# Fitting a nanobody to an acidic, partly hydrophobic site

The target, a DUF2513 domain-containing protein from Bacillaceae, presents a mostly helical surface where acidic side chains lie among a tryptophan, a histidine and several aliphatic residues. The chemical problem is to cover the nonpolar groups without leaving their charged neighbours stripped of water and short of hydrogen bonds.

Target sequence: MKLNHDCVRALLLVVEDDTSGGYLFLRHLKAAPSLSAYSDDEILYTASKLREAGFVHAKPVRGSNKIMDMVISEITWEGHEFLDNIRDHKVWKATKEATSKVASTSITIVADVAKSYISKKLGLS

Starting nanobody (VHH): EVQLVESGGGLVQTGDSLRLSCAASGSISGASQMAWFRQAPGKQRELVARVESDGITYYADFAKVRFTISRDTAKQTVYLQMSSLRPEDTAVYYCAVLIFGRSYWGQGTQVTVSS

Computed backbone of the complex, before any changes:
């Protein structure tokens, strides 16, 4: 499955907005309006890639050799660094445009591009 | 340009309390997160506690009962109140702030808890 970067951003924003202090399951993620257009498989795939990148703490729930749910507990410090960079709509649009020029769909490449764009715009290079 | 200076570390005994302070030079008014991390010898750095700009706090499991993060916005200072200290709390404690996706770190303060 190809990673959808808009789903990545939307998922992180949903997790950040949750103030319950509890764990987020697929059923909670699907209830968010910003995630309602994505399939179960796409949401689970996105969460698994965020976990692999070290941007969220999450535990997969498996059954019959497949991921059935993803239990998200928090965004990591590194996840917050990424979210800070992509929260602004102009930065996000520029990041997607820049990453579309390379064959990679990696979250870490997207994160590096977003950080580079912010650094150049702020003169921090 | 942003510099963080930790203070309040030292050698204490099991069961003691200790308050760490982190003072910022330079503006951190734009910080989205402020946090304390710790690193014991031979281990990976780990989050102890963080506080968001709106005052919401998060704690690692080991810290939830015994430690309290707080901030004084007027003084640009963040604190970590530690109580019921144990030998496994021995580590270098680092203050961190997150500003526009950039992390700024202090040099750390040593906390040593003797048995």

All structures and outcomes here are computed predictions, untested by experiment. Residues are numbered sequentially along each chain, not by an antibody scheme, and every edit is in the binder.

At the start, binder residues Gln33, Ala35, Phe37, Ala96 and Leu98 surround target Trp77. The three binding loops, CDR1 to CDR3, also supply polar contacts.

## S32R, R50T and R102I

Ser32 in CDR1 hydrogen-bonds to target Asp84. Arg50 in CDR2 forms a salt bridge with target Glu74 and a hydrogen bond with His80, while Arg102 in CDR3 rests against target Leu124.

The result is a large predicted loss, and the starting design stays. The variant cannot be placed reliably on the target. Removing the salt bridge may contribute, but the three edits cannot be separated.

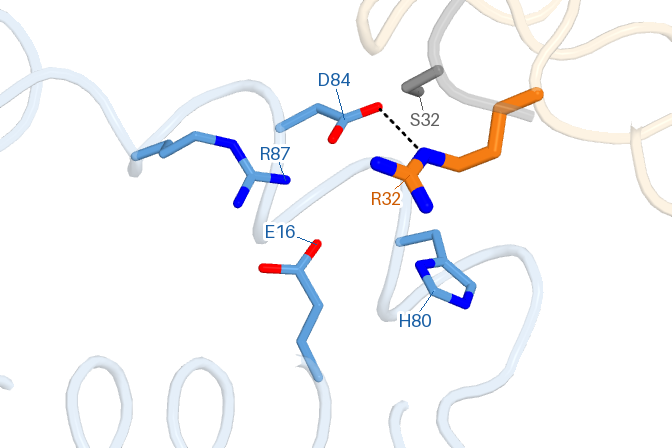
S32R, with the old side chain in gray, the new one in orange, and target Glu16, His80, Asp84 and Arg87 in blue. These views use one predicted model apiece and draw its polar contacts as dashes; a bond that most other predictions lack is treated as absent in the text.

## S53R, L98Q, F100V and S103N

Ser53 in CDR2 has no lasting contact. In CDR3, Leu98 lies against target Trp77, His80 and Glu81, Phe100 grazes target Asp84, Asn85 and Ile118, and Ser103 hydrogen-bonds to target Trp77 and Glu81.

These edits are expected to hurt badly and are dropped. No dependable binding arrangement emerges, possibly because two contacts with target Trp77 are disturbed at once.

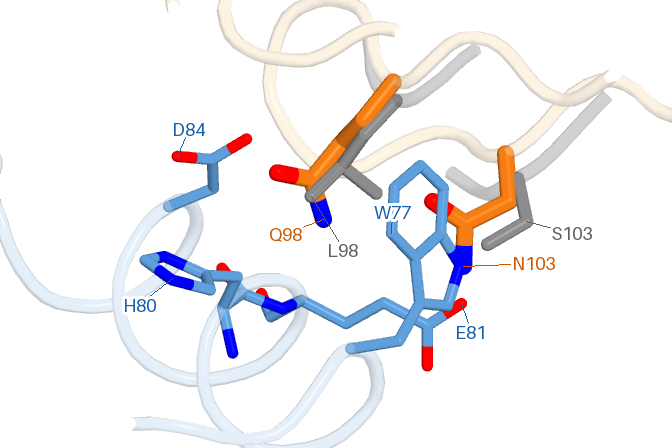
L98Q and S103N laid onto the earlier design's pose, beside target Trp77, His80 and Glu81.

## E52R, R102L and S103Q

Glu52 in CDR2 only brushes target His80. Arg102 meets target Leu124, and Ser103 bonds to target Trp77 and Glu81.

A predicted loss leaves the starting design in place. The variant's position is uncertain, though glutamine may be too long to reproduce the serine's bonds.

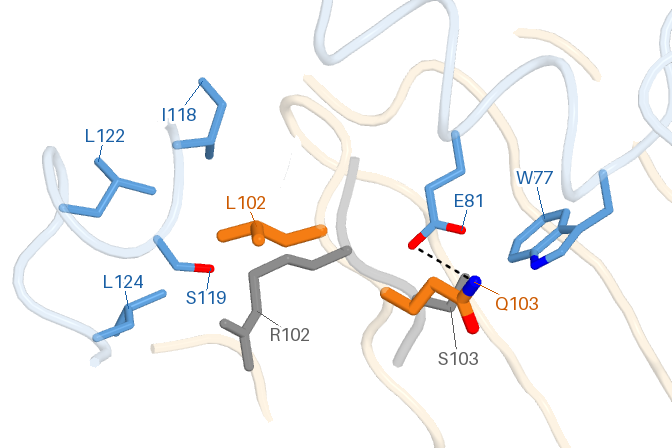
R102L and S103Q with target Trp77, Glu81 and Leu124.

## R50H, L98M and G101D

Arg50 engages target Glu74 and His80, and Leu98 covers target Trp77, His80 and Glu81. Gly101 in CDR3 bonds through its backbone to target Asp84.

The predicted loss is large, so none is kept. With no reliable complex to inspect, a weakened salt bridge and repulsion between the new aspartate and target Asp84 are only plausible causes.

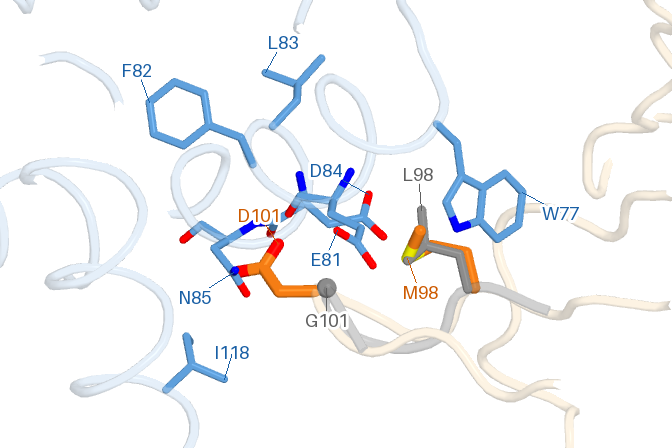
L98M and G101D superimposed on the earlier pose, with target Trp77, Glu81, Asp84 and Asn85.

## S32Y, Q33M, Y58W and L98I

In CDR1, Ser32 bonds to target Asp84 and Gln33 lies against target Trp77 and His80. Tyr58 in CDR2 skims target Asp18, and Leu98 contacts target Trp77, His80 and Glu81.

Together the edits bring a predicted gain, making this the best design so far. Tyr32 hydrogen-bonds to target Glu16 and His80 and packs against His80 and Asp84. Met33 keeps the glutamine's partners, Trp58 lies against and bonds to target Glu74, and Ile98 extends its packing to target Asp84.

Nearby, Phe100 gains contact with target Leu122 and a backbone bond to Asp84, while Ser103 adds a backbone bond to target Glu81. Aromatic side chains with polar groups probably suit this surface because they both cover it and bond to it, although no single edit can take the credit.

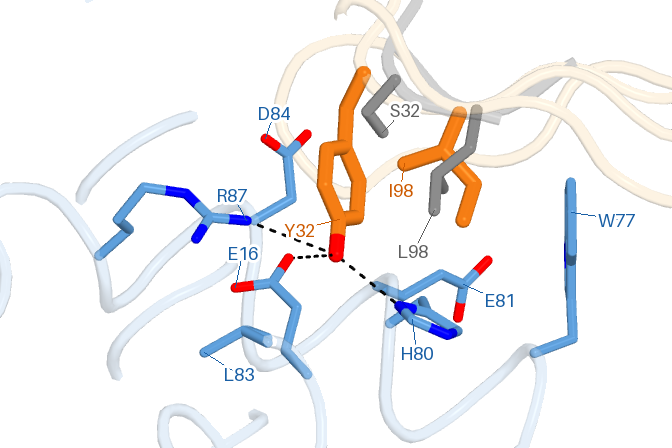
L98I and S32Y among target Glu16, Trp77, His80, Glu81 and Asp84.

## E52R

In the best design so far, Glu52 has no consistent partner on the target.

Arginine is expected to help and is carried forward. It hydrogen-bonds to the backbone of target Glu16, and Tyr32 gains contact with target Arg87. Swapping negative charge for positive probably also suits the acidic surface. This edit earlier lost alongside R102L and S103Q, a reminder that a losing combination can hide a useful change.

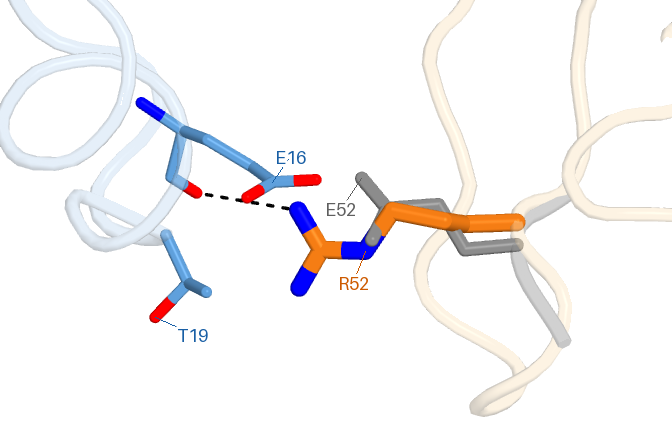
E52R near target Glu16 and Thr19.

## I98T, F100Y and S103A

Ile98 spans target Trp77, His80, Glu81 and Asp84. Phe100 touches target Leu122 and bonds through its backbone to Asp84, while Ser103 bonds to target Trp77 and Glu81.

This variant is set aside after a large predicted loss. Its placement is unreliable, but alanine lacks the serine's hydroxyl and threonine offers less nonpolar surface than isoleucine. Either could matter.

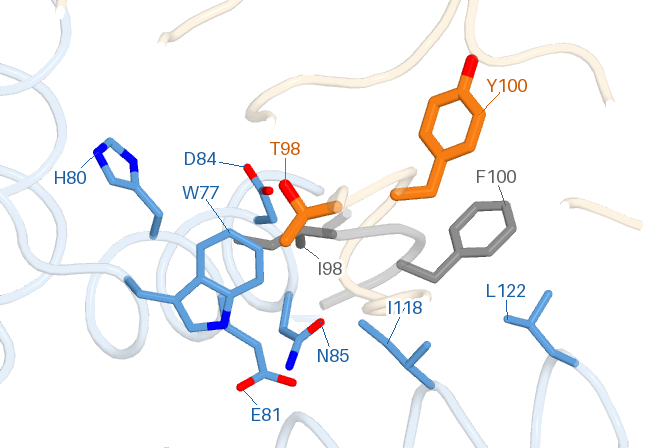
I98T and F100Y with target Trp77, His80, Asp84 and Leu122.

## S53R, V97W and R102I

Ser53 still lacks a steady partner, and Val97 in CDR3 scarcely reaches target Trp77. Arg102 now hydrogen-bonds to target Ser119 as well as touching Leu124.

A predicted gain carries all three edits forward. Ile102 packs against target Ile118 and Leu124, suggesting that this patch favors an aliphatic side chain over a charged one. The other contacts explain little: Trp97 remains marginal, and Arg53 sits near the like charge of target Arg87.

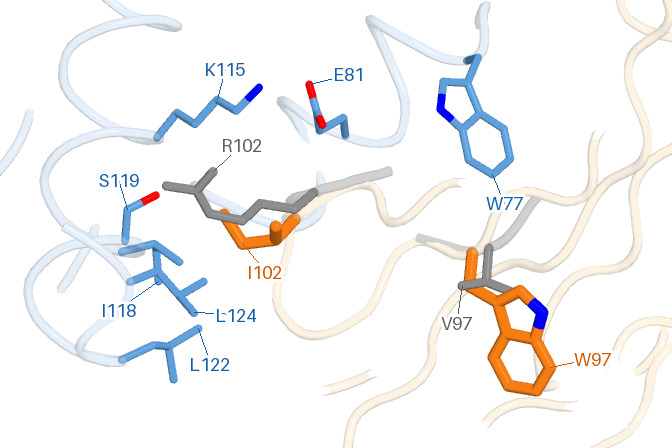
R102I and V97W with target Trp77, Ile118, Ser119 and Leu124.

## Y32S, W97V and I98Q

Tyr32 contacts target Glu16, His80, Asp84 and Arg87. Trp97 grazes target Trp77, and Ile98 covers target Trp77, His80, Glu81 and Asp84.

The changes are expected to hurt considerably and are discarded. Ser32 bonds only to target Asp84. Gln98 bonds to the backbone of target Trp77 and retains the earlier packing except at Asp84. Arg52 also loses its bond to target Glu16, and Ile102 its contact with target Ile118. The new hydrogen bonds apparently do not repay what is lost.

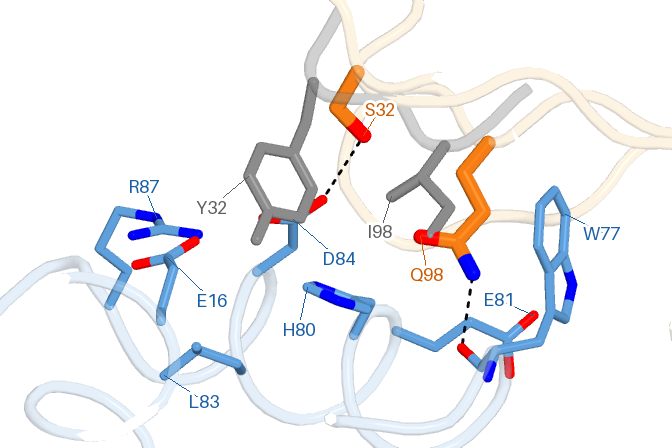
I98Q and Y32S beside target Glu16, Trp77, His80 and Asp84.

## Y32S, M33Q and F100V

Tyr32 bonds to target Glu16 and His80, Met33 lies against target Trp77 and His80, and Phe100 meets target Leu122.

The predicted loss is large, and the best design so far stands. Ser32 again bonds only to target Asp84. Gln33 keeps its packing and adds a bond to target His80, while Val100 still reaches target Leu122. Elsewhere, Arg50 lets go of target His80, and Ile102 of target Ile118. Losing the tyrosine ring is a likely cause, though it is not isolated.

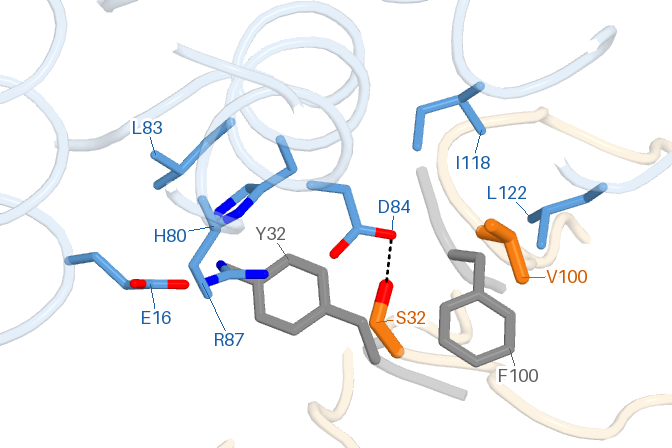
Y32S and F100V with target Glu16, His80, Asp84 and Leu122.

## I99T, F100L and S103V

In CDR3, Ile99 lightly touches target Asp84, Phe100 rests on target Leu122, and Ser103 bonds to target Trp77 and Glu81.

A large predicted loss rules this set out. No trustworthy complex results, perhaps because valine puts a methyl group where the serine offered a hydroxyl.

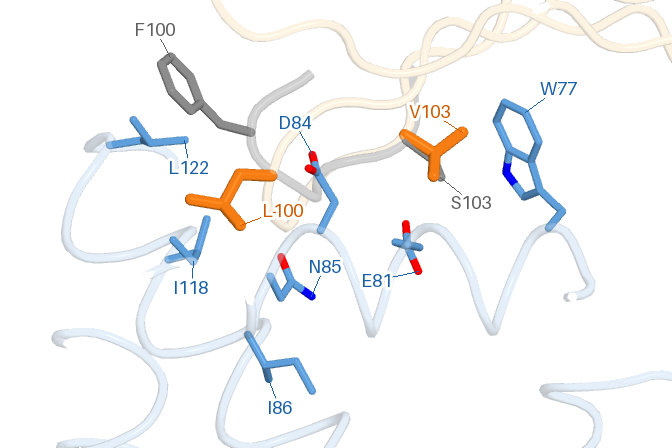
F100L and S103V laid onto the earlier pose, with target Trp77, Glu81 and Leu122.

## Y32S, A96V and I102D

Tyr32 covers target His80, Asp84 and Arg87. Ala96 in CDR3 abuts target Trp77, and Ile102 meets target Ile118 and Leu124.

The combination is expected to hurt severely and is not kept. Its binding geometry is unresolved. Besides removing the tyrosine, it may crowd target Trp77 and force a charge against an aliphatic patch.

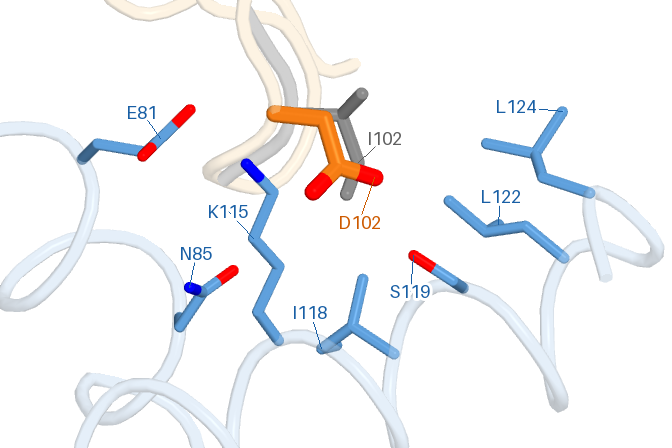
I102D superimposed on the earlier pose, near target Lys115, Ile118 and Leu124.

## Y32F, I56M, I98Q and G101S

Tyr32 bonds to target Glu16 and His80, and Ile56 in CDR2 skims target Thr19. Ile98 packs along the target helix bearing Trp77, and the Gly101 backbone bonds to target Asp84.

Here the predicted loss is large, and the edits are dropped. The variant finds no convincing position. The missing tyrosine hydroxyl, a polar residue at 98 and an added side chain at 101 could each contribute.

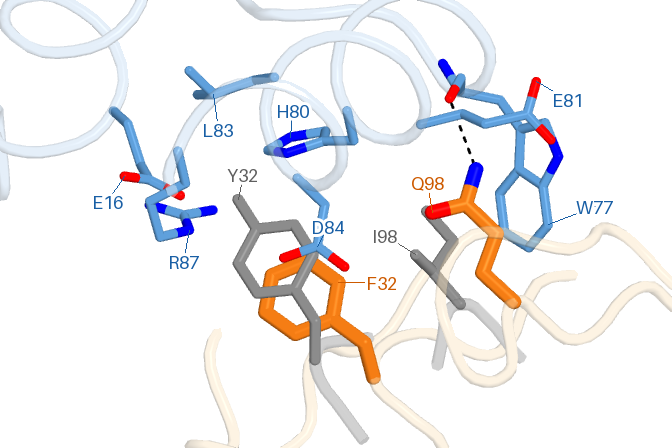
Y32F and I98Q with target Glu16, Trp77, His80 and Asp84.

## F100V

Phe100 lies against target Leu122.

The prediction is essentially unchanged, so phenylalanine stays. Val100 contacts target Ile118 and bonds through its backbone to Asp84. Gly101 gains a backbone bond to target Asn85, while Arg50 loses its bond to target His80. These shifts may cancel, and the ring seems dispensable.

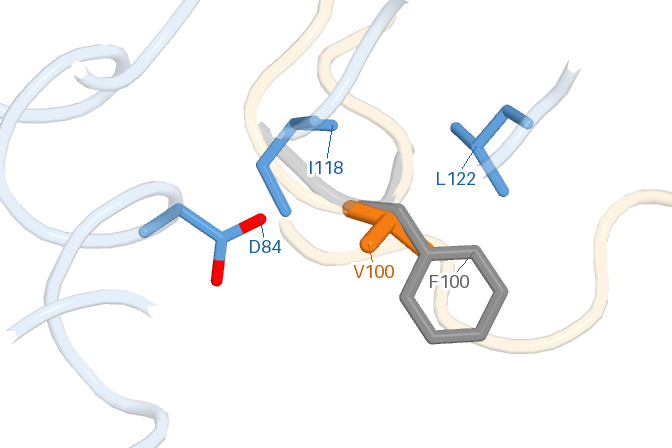
F100V beside target Asp84, Ile118 and Leu122.

## S29A, A35G and F100V

In CDR1, Ser29 makes no lasting contact and Ala35 touches target Trp77. Phe100 still meets target Leu122.

The trio gives a predicted gain and becomes the best design so far. Ala29 has no steady partner, and Gly35 hardly reaches target Trp77, which Arg50 now packs against while giving up its bond to target His80. Val100 touches target Leu122, and the backbones of Val100 and Gly101 gain bonds to target Asp84 and Asn85, respectively.

Since F100V alone is neutral, the CDR1 edits probably contribute. Removing the methyl group at 35 may let Arg50 settle against the target's tryptophan.

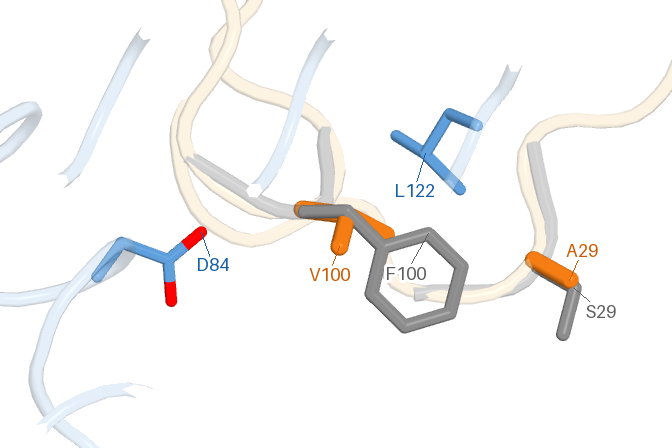
F100V and S29A, with target Asp84 and Leu122.

## G101Y

The Gly101 backbone now bonds to both target Asp84 and Asn85.

This edit alone causes a large predicted loss and is rejected. No reliable complex is obtained. Glycine probably permits a close approach or a backbone shape that tyrosine cannot.

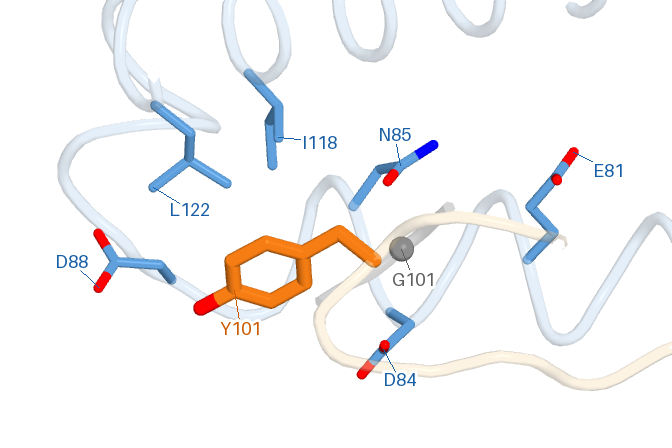
G101Y among target Glu81, Asp84, Asn85 and Ile118.

## R53L, A96F and G101Y

Arg53 lies near target Arg87, Ala96 abuts target Trp77, and Gly101 bonds to target Asp84 and Asn85.

These edits are expected to hurt greatly, leaving the best design so far unchanged. Placement is again uncertain. G101Y could account for the loss by itself, so little can be learned about the other two.

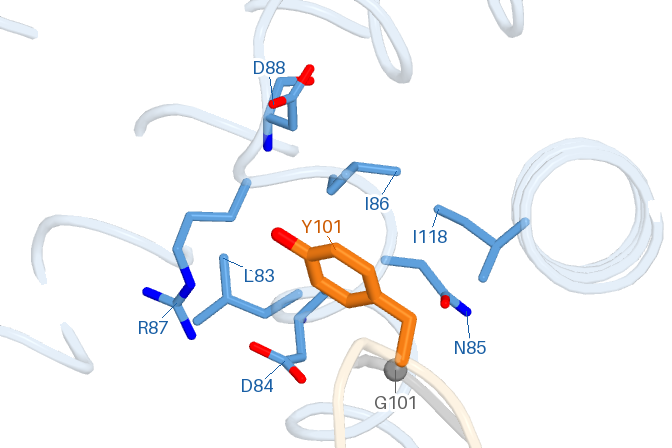
G101Y laid onto the earlier pose, with target Asp84, Asn85 and Arg87.

## The resulting design

The overall best carries S29A, S32Y, Q33M, A35G, E52R, S53R, Y58W, V97W, L98I, F100V and R102I. It shows a large predicted gain over the start, with a confidently modelled interface.

Final sequence: EVQLVESGGGLVQTGDSLRLSCAASGSIAGAYMMGWFRQAPGKQRELVARVRRDGITWYADFAKVRFTISRDTAKQTVYLQMSSLRPEDTAVYYCAWIIVGISYWGQGTQVTVSS

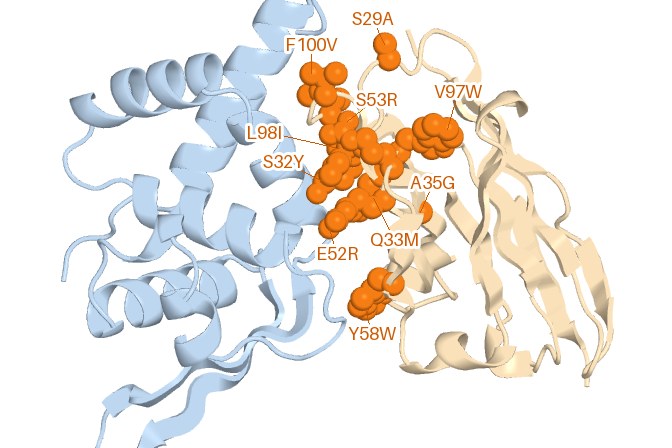
The whole final complex, with the target pale blue, the binder pale orange and side chains that differ from the start as orange spheres.

## What this target wants from a binder

The predictions favor a largely nonpolar cradle for target Trp77, formed by binder Met33, Phe37, Ala96 and Ile98 with Arg50 alongside. A second patch, target Ile118, Leu122 and Leu124, suits hydrophobic partners such as binder Val100 and Ile102.

Around these, the favored binder residues supply hydrogen bonds: Tyr32 to target Glu16 and His80, Arg52 to the backbone of target Glu16, and the small Ser103 to target Trp77 and Glu81. Glycine at 101 offers its backbone to target Asp84 and Asn85.

Single edits support arginine over glutamate at 52 and warn against a bulky residue at 101. Combined edits suggest, less directly, avoiding serine at 32, polar side chains at 98, acidic ones at 101 or 102, and replacement of Arg50 or Ser103.